The binder, an antibody Fv, covered a surface of the nucleoid-associated protein MARTH_orf159 from Metamycoplasma arthritidis where a lysine-bearing strand turned into a short loop, beside helical leucines bordered by acidic side chains.

Target sequence: MNINEMLKKAKRLQAEMEVEEKEIAKKEFVVKKQGIKVVMLGTRKIKTIEISPALIDPEDPELVQDLVMLAINEAIDIIDEEYDELGDKYSNTSI

Starting design: VH: QVQLVQSGAEVKKPGSSVKVSCKASGGTINDYFVHWVRQAPGQGLEWIGRIIPILDRTNYNQKFKGRATITADKSTSTAYMELSSLRSEDTAVYYCARTTDDGVFYFEYWGQGTLVTVSS VL: QIQLTQSPSSLSASVGDRVTITCSASSSISALYWYQQKPGKAPKAWIYYASNLESGVPSRFSGSGSGTDYTLTISSLQPEDFATYYCQQGDRPPLTFGGGTKVEIK

The predicted pose of the binder on its target:
Amino acid sequence: MNINEMLKKAKRLQAEMEVEEKEIAKKEFVVKKQGIKVVMLGTRKIKTIEISPALIDPEDPELVQDLVMLAINEAIDIIDEEYDELGDKYSNTSI
Amino acid sequence: QVQLVQSGAEVKKPGSSVKVSCKASGGTINDYFVHWVRQAPGQGLEWIGRIIPILDRTNYNQKFKGRATITADKSTSTAYMELSSLRSEDTAVYYCARTTDDGVFYFEYWGQGTLVTVSS
Amino acid sequence: QIQLTQSPSSLSASVGDRVTITCSASSSISALYWYQQKPGKAPKAWIYYASNLESGVPSRFSGSGSGTDYTLTISSLQPEDFATYYCQQGDRPPLTFGGGTKVEIK
Repeated sequence: MNINEMLKKAKRLQAEMEVEEKEIAKKEFVVKKQGIKVVMLGTRKIKTIEISPALIDPEDPELVQDLVMLAINEAIDIIDEEYDELGDKYSNTSI
Repeated sequence: QVQLVQSGAEVKKPGSSVKVSCKASGGTINDYFVHWVRQAPGQGLEWIGRIIPILDRTNYNQKFKGRATITADKSTSTAYMELSSLRSEDTAVYYCARTTDDGVFYFEYWGQGTLVTVSS
Repeated sequence: QIQLTQSPSSLSASVGDRVTITCSASSSISALYWYQQKPGKAPKAWIYYASNLESGVPSRFSGSGSGTDYTLTISSLQPEDFATYYCQQGDRPPLTFGGGTKVEIK
């Protein structure tokens, strides 16, 4: 394989990866944690947060805060895994 | 399907303590509320407290404050309820129960129960 | 705390009878649940949010109510329905149960 053929292959793989990245960015990722529902886009922008009224307790306000944090961080971890799997796919198909 | 399996029956003397276990199989308890409920012979149901293991946050019925301790081991998906300073009126079947995503304080899954008998 | 009063505490009925059990809360609630318990067994989840039947619960069961007054109705009692029924509020700790209604065969 000459150097010009290697450069063409690298450009095609980069373009394919960019298309797949854009598809992940459009996806909605839903996480539910005990009355918390977070919808996050693949861009990691939060679309919605829903909180069950049953979690509202003036004597324990930190519970809802901690559950929201867990749900958001889980959504971020799921999205990170999607991009990591994409990166692995194109590392295994490297030039 | 989640199944909750509790430890076996216990006979205790007044003034002692008991620790009941509740192990999940076919699922996890770690990010769900786990509740403890008891039932004295021929009587109704009484809520003791709950834990959400991943946060290690507990809440207790005031009636049991200072006597009940609810803990969990996330690595084994097991919850525990310890009741100290036992009295004869603590004789009951002790249940663990887990919620679902939609039923924050709704007891979807129940353990089989653990009979604790307190007698002198 | 929120007290739940069930009525009646017990009843005797025949197969085919219509049975109504009431649960009254000491203050307005929105999360009311029902459990069925047979002797020597753990309670079973039965009705959630006042009117939604748990999976596997026969359609002869129904629940209704809001605020402070709730009912569980069995339209045509069957032999397997003889049990004790408990209501439970899920609005705020401490979580509380009604005293139970024992449905016995006549």

All structures and binding effects were computed rather than measured, and may be mistaken. Numbering ran sequentially along each chain; binder residues are marked VH or VL, and unmarked residues belong to the target. The baseline was the best design so far, initially the starting one.

## Round 1

Glutamate in place of VH Asp31, phenylalanine in place of VH Leu55 and tyrosine in place of VH Thr100 left predicted binding about level with the baseline, which was retained. VH Glu31 kept the salt bridge to Lys33 and reached Leu70, but remained near the like-charged Glu74. The other two positions kept their partners.

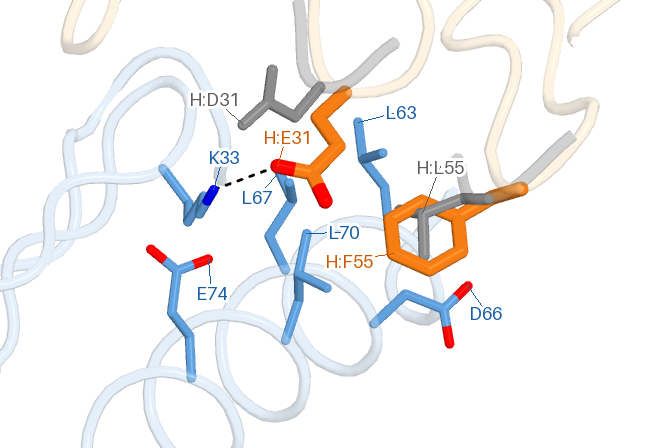
VH Leu55 to phenylalanine and VH Asp31 to glutamate near Lys33, Leu70 and Glu74, with old side chains gray, new ones orange and target residues blue. The close-ups each come from a single predicted structure, whose polar contacts are dashed; the text follows the consensus of the predictions, so the two can differ.

## Round 2

Valine in place of VH Arg57 was a predicted loss and was dropped. The arginine had formed salt bridges with Asp60 and Asp66 and lain against Glu62 and Leu63. The variant could not be placed reliably, but a short, uncharged valine probably could not span this patch.

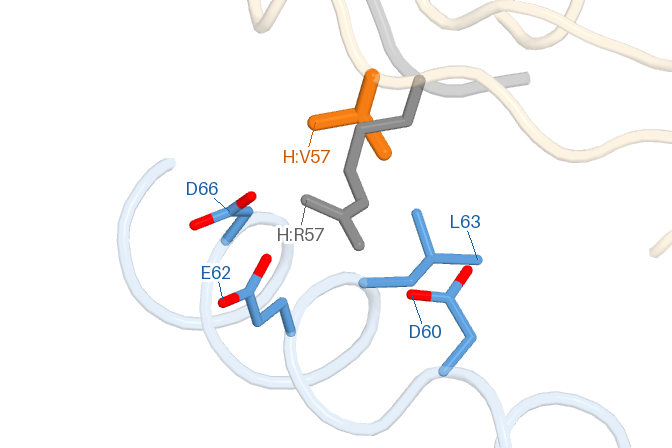
VH Arg57 to valine, with Asp60, Glu62, Leu63 and Asp66.

## Round 3

Threonine in place of VH Tyr32, isoleucine in place of VH Arg57 and histidine in place of VH Thr100 were modelled as affinity-lowering and set aside. The original residues had engaged Gln34 and the acidic patch. No dependable structure emerged, and no single substitution could be blamed.

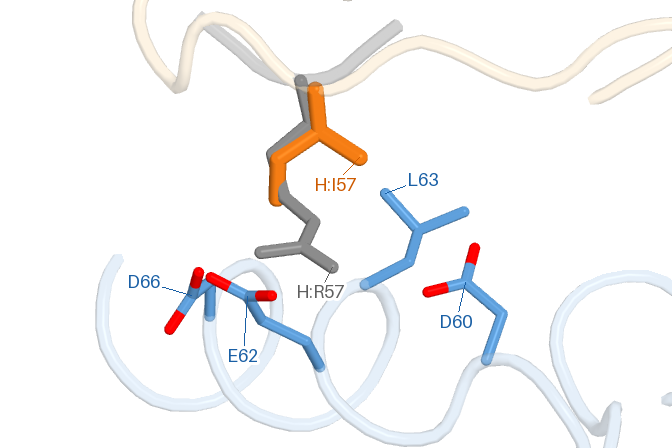
VH Arg57 to isoleucine, with Asp60, Glu62, Leu63 and Asp66.

## Round 4

With phenylalanine in place of VH Arg57 and methionine in place of VH Asp101, the variant was predicted to bind more strongly and became the baseline. The ring rested on Asp60 and Leu63, giving up the salt bridges. VH Met101 kept the backbone hydrogen bond to Gly35, added bonds to Gln34 and packed against Lys32 and Lys33, whose long hydrocarbon stems plausibly suited a flexible nonpolar neighbour.

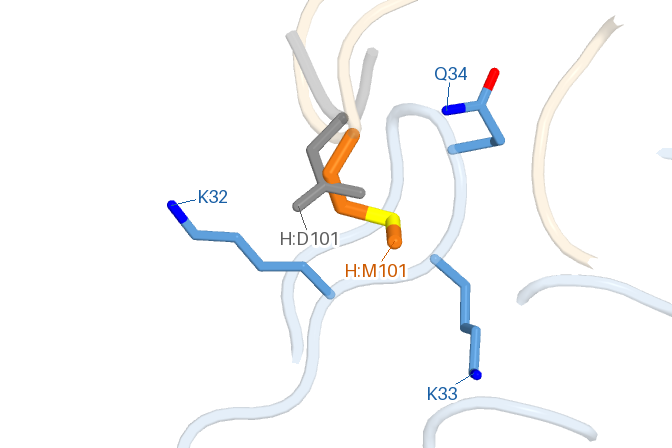
VH Asp101 to methionine, with Lys32, Lys33 and Gln34.

## Round 5

Asparagine in place of VH Tyr32, methionine in place of VH Phe33 and aspartate in place of VH Met101 made a large predicted loss and were discarded. All three outgoing residues had touched Gln34, and VH Phe33 also met Leu55 and Leu63. The grip around Gln34 may have loosened, although the variant's placement was uncertain.

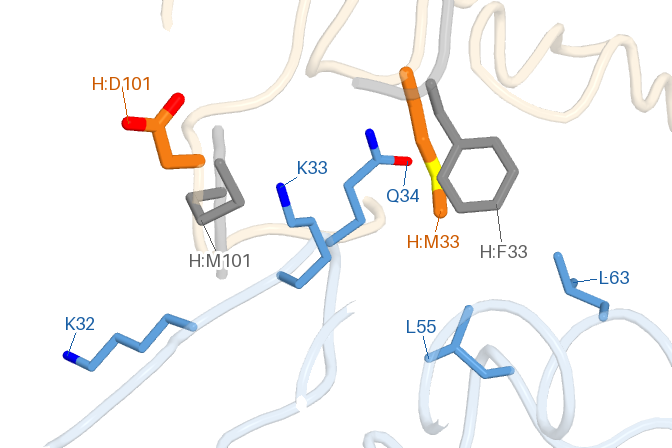
VH Met101 to aspartate and VH Phe33 to methionine, with Lys32, Gln34 and Leu63.

## Round 6

Phenylalanines in place of VL Gly90 and VL Asp91 were computed to lower affinity and were not kept. The original residues had only grazed the surface around Ala54. Two large rings may have crowded this edge, but there was no reliable complex to confirm it.

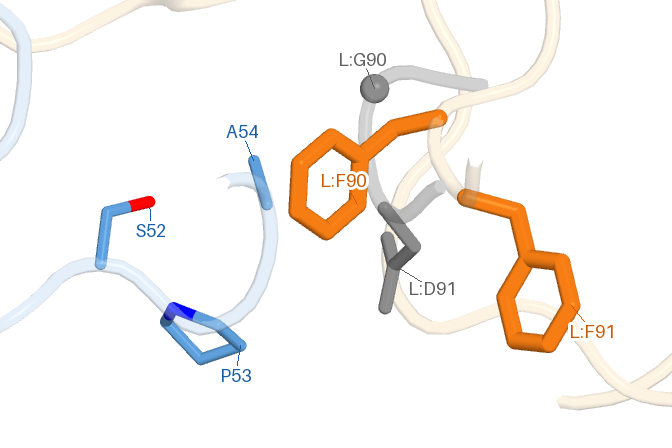
VL Gly90 and VL Asp91 to phenylalanine, with Ser52, Pro53 and Ala54.

## Round 7

With glutamine in place of VH Phe33 and histidine in place of VH Thr100, expected binding was far weaker, and the baseline stood. Both positions had made backbone hydrogen bonds with Gln34. The new arrangement was unresolved, though polar glutamine seemed a poor replacement for a ring against Leu55 and Leu63.

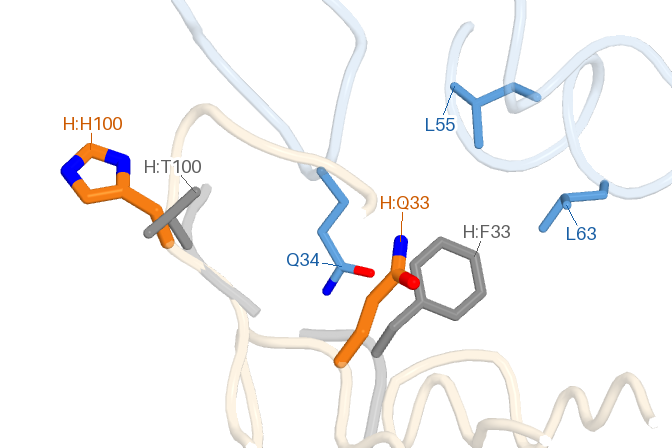
VH Phe33 to glutamine and VH Thr100 to histidine, with Gln34, Leu55 and Leu63.

## Round 8

Proline in place of VH Thr99, alanine in place of VH Glu108 and arginine in place of VL Pro93 made a predicted winner, and all were carried forward. VL Arg93 formed salt bridges with Asp57 and Asp60, where proline had made no lasting contact, and VH Asn59 gained a hydrogen bond to Asp60.

These gains may have outweighed losing the VH Thr99 hydrogen bond to Gln34, the VH Asp31 bridge to Lys33 and VH Asp102 packing on Lys32. Neither residue at VH position 108 steadily engaged the target.

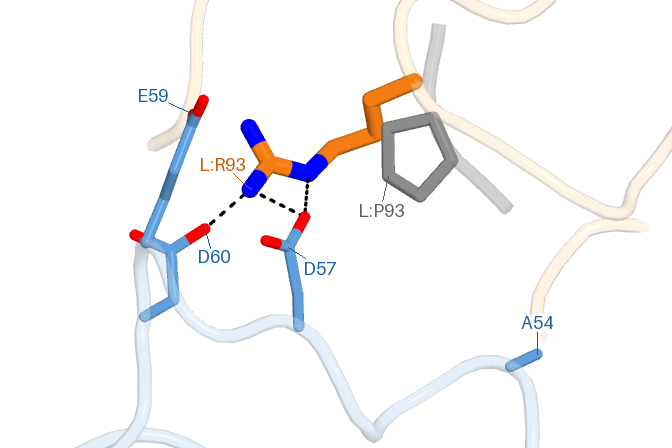
VL Pro93 to arginine, with Asp57, Glu59 and Asp60.

## Round 9

Tyrosine in place of VH Phe33 was modelled as sharply affinity-lowering and rejected. Only a hydroxyl had been added, yet the complex became ill-defined. The site among Gln34, Leu55 and Leu63 perhaps lacked room or a hydrogen-bonding partner for it.

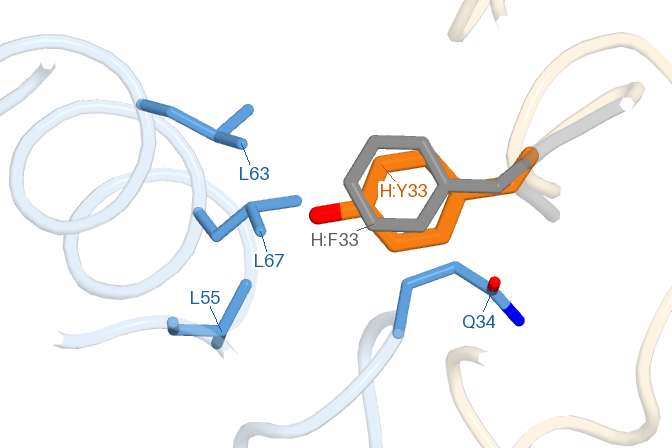
VH Phe33 to tyrosine, with Gln34, Leu55, Leu63 and Leu67.

## Round 10

With arginine in place of VH Phe33, predicted binding fell far below the baseline, which stayed. No trustworthy placement was found, but exchanging a nonpolar ring for a charge beside Leu55 and Leu63 would probably be costly.

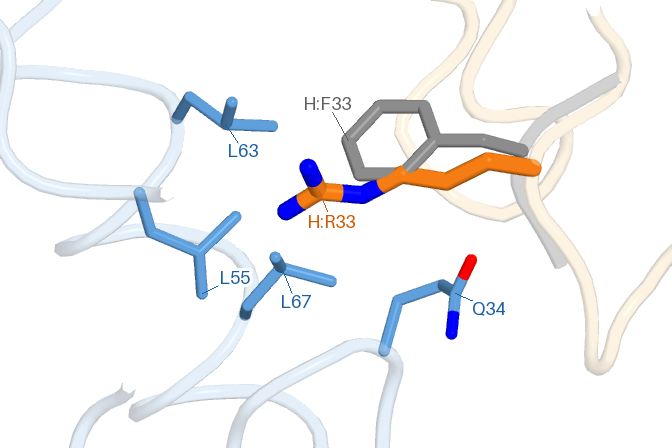
VH Phe33 to arginine, laid onto the earlier design's pose, with Gln34, Leu55 and Leu63.

## Round 11

Threonine in place of VH Pro99, asparagine in place of VH Met101 and glutamate in place of VH Ala108 were a computed loss and were dropped. VH Thr99 regained its bond to Gln34, and VH Asp31 its bridge to Lys33. However, VH Asn101 retained only the Lys32 contact, while VH Ile52 left Gln34 and VH Ile54 left Leu70. The restored polar contacts apparently did not compensate.

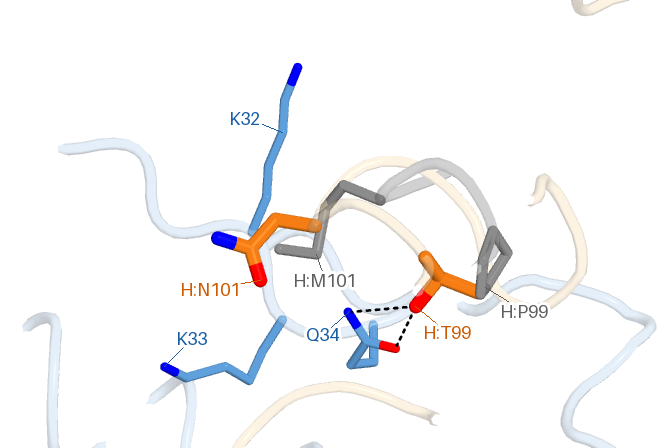
VH Met101 to asparagine and VH Pro99 to threonine, with Lys32, Lys33 and Gln34.

## Round 12

Asparagine in place of VL Arg93 was predicted to lower affinity and was not adopted. The salt bridges to Asp57 and Asp60 gave way to a faint touch on Asp57, and VH Val104 lost contact with Leu55. This lone substitution supported the value of a long, positive side chain here.

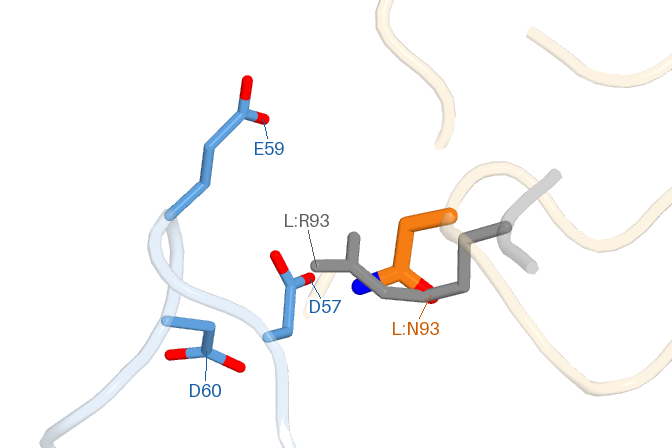
VL Arg93 to asparagine, with Asp57, Glu59 and Asp60.

## Round 13

With phenylalanine in place of VH Leu55, modelled binding was far weaker, so leucine stayed. It had fitted against Asp66, Leu67 and Leu70, whereas the variant had no settled position. The same ring had been accommodated in round 1, so its cost apparently depended on the surrounding sequence.

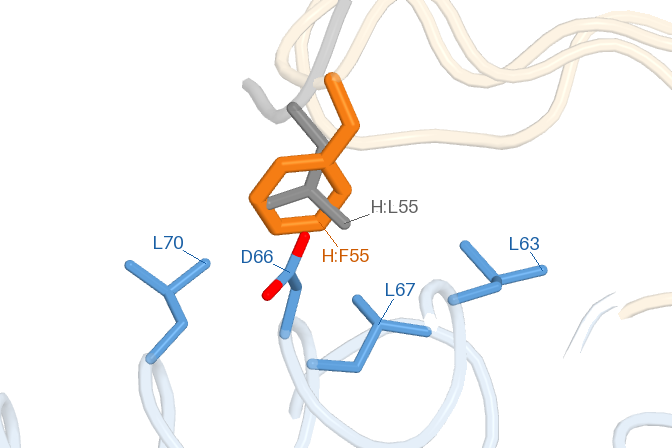
VH Leu55 to phenylalanine, with Asp66, Leu67 and Leu70.

## Round 14

Arginine in place of VH Phe57 was about neutral for predicted binding, and phenylalanine was retained. Arginine bridged to Asp60, Glu62 and Asp66, but VH Asn59 and VL Arg93 lost their bonds to Asp60, and VH Val104 its packing on Leu55. The two arginines may have competed for one carboxylate, offsetting the gains.

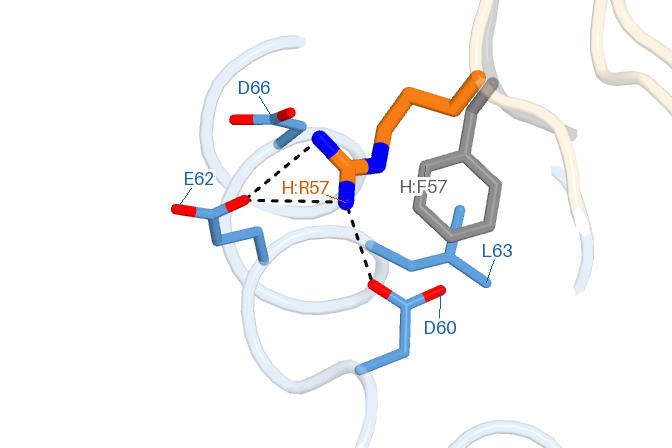
VH Phe57 to arginine, with Asp60, Glu62, Leu63 and Asp66.

## Round 15

Asparagine in place of VH Phe105 was computed to be affinity-enhancing and entered the baseline. The ring had packed against Ala54, which asparagine merely brushed. The contacts did not explain the improvement.

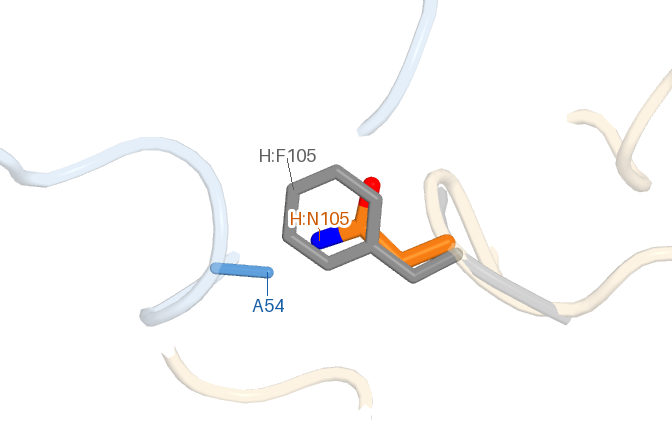
VH Phe105 to asparagine, with Ala54.

## Round 16

With tyrosine in place of VH Leu55 and leucine in place of VH Val104, the variant was expected to bind far less strongly and was discarded. VH Leu55 had lain along the helix at Leu67, and VH Val104 against the target's Gln34 and Leu55. Extra bulk at either site could have interfered, but the geometry remained uncertain.

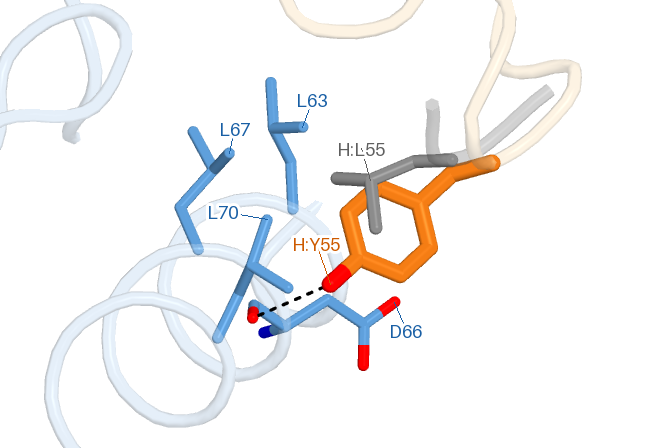
VH Leu55 to tyrosine, with Asp66, Leu67 and Leu70.

## Round 17

Isoleucine in place of VH Phe57, glycine in place of VH Pro99 and leucine in place of VH Thr100 brought a large predicted loss, leaving the baseline unchanged. Isoleucine kept Leu63 but traded Asp60 for Glu62. The backbone bond from VH position 100 to Gln34 survived, and VH Asp31 regained Lys33. However, VH Met101 exchanged its Gly35 bond for another to Gln34, and VH Ile52 and VH Val104 came away from Gln34. Flexible glycine may have let the loop shift, though its effect was not isolated.

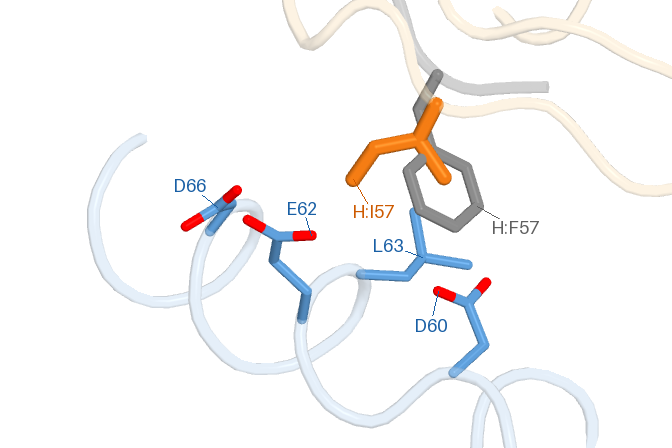
VH Phe57 to isoleucine, with Asp60, Glu62 and Leu63.

## The resulting design

The best design was that of round 15: VH: QVQLVQSGAEVKKPGSSVKVSCKASGGTINDYFVHWVRQAPGQGLEWIGRIIPILDFTNYNQKFKGRATITADKSTSTAYMELSSLRSEDTAVYYCARPTMDGVNYFAYWGQGTLVTVSS VL: QIQLTQSPSSLSASVGDRVTITCSASSSISALYWYQQKPGKAPKAWIYYASNLESGVPSRFSGSGSGTDYTLTISSLQPEDFATYYCQQGDRRPLTFGGGTKVEIK

It carried VH Phe57, VH Pro99, VH Met101, VH Asn105, VH Ala108 and VL Arg93. Its predicted binding was far better than at the start, with moderate confidence in the modelled interface.

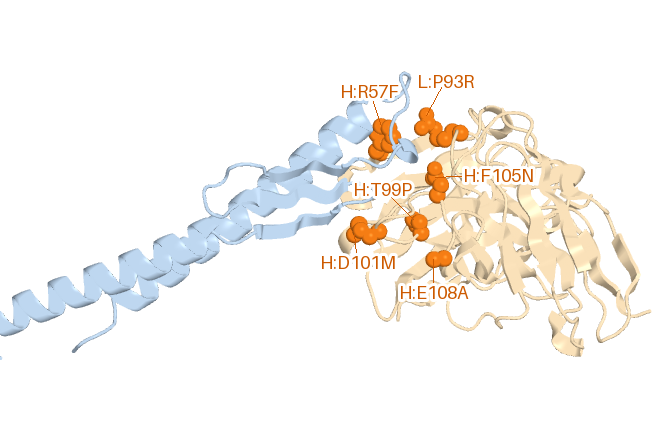
The final complex, with the target pale blue, the binder pale orange and side chains differing from the start as orange spheres.

The predictions favoured a binder that enclosed Gln34, using VH Tyr32, VH Phe33, VH Ile52 and VH Val104 for packing and VH Thr100 and VH Met101 for backbone hydrogen bonds. The clearest preference was for phenylalanine at VH position 33. Along the helix, leucine was the safest choice at VH position 55, beside VH Ile54, while methionine at VH position 101 appeared to suit the lysines, although it was never tested alone.

At the acidic patch, the predictions favoured arginine at VL position 93, with either phenylalanine or arginine at VH position 57; near Ala54, they preferred asparagine to phenylalanine at VH position 105. They argued against polar or charged replacements for VH Phe33, even tyrosine, against valine and probably isoleucine at VH position 57, and, in the later designs, against aromatic rings at VH position 55.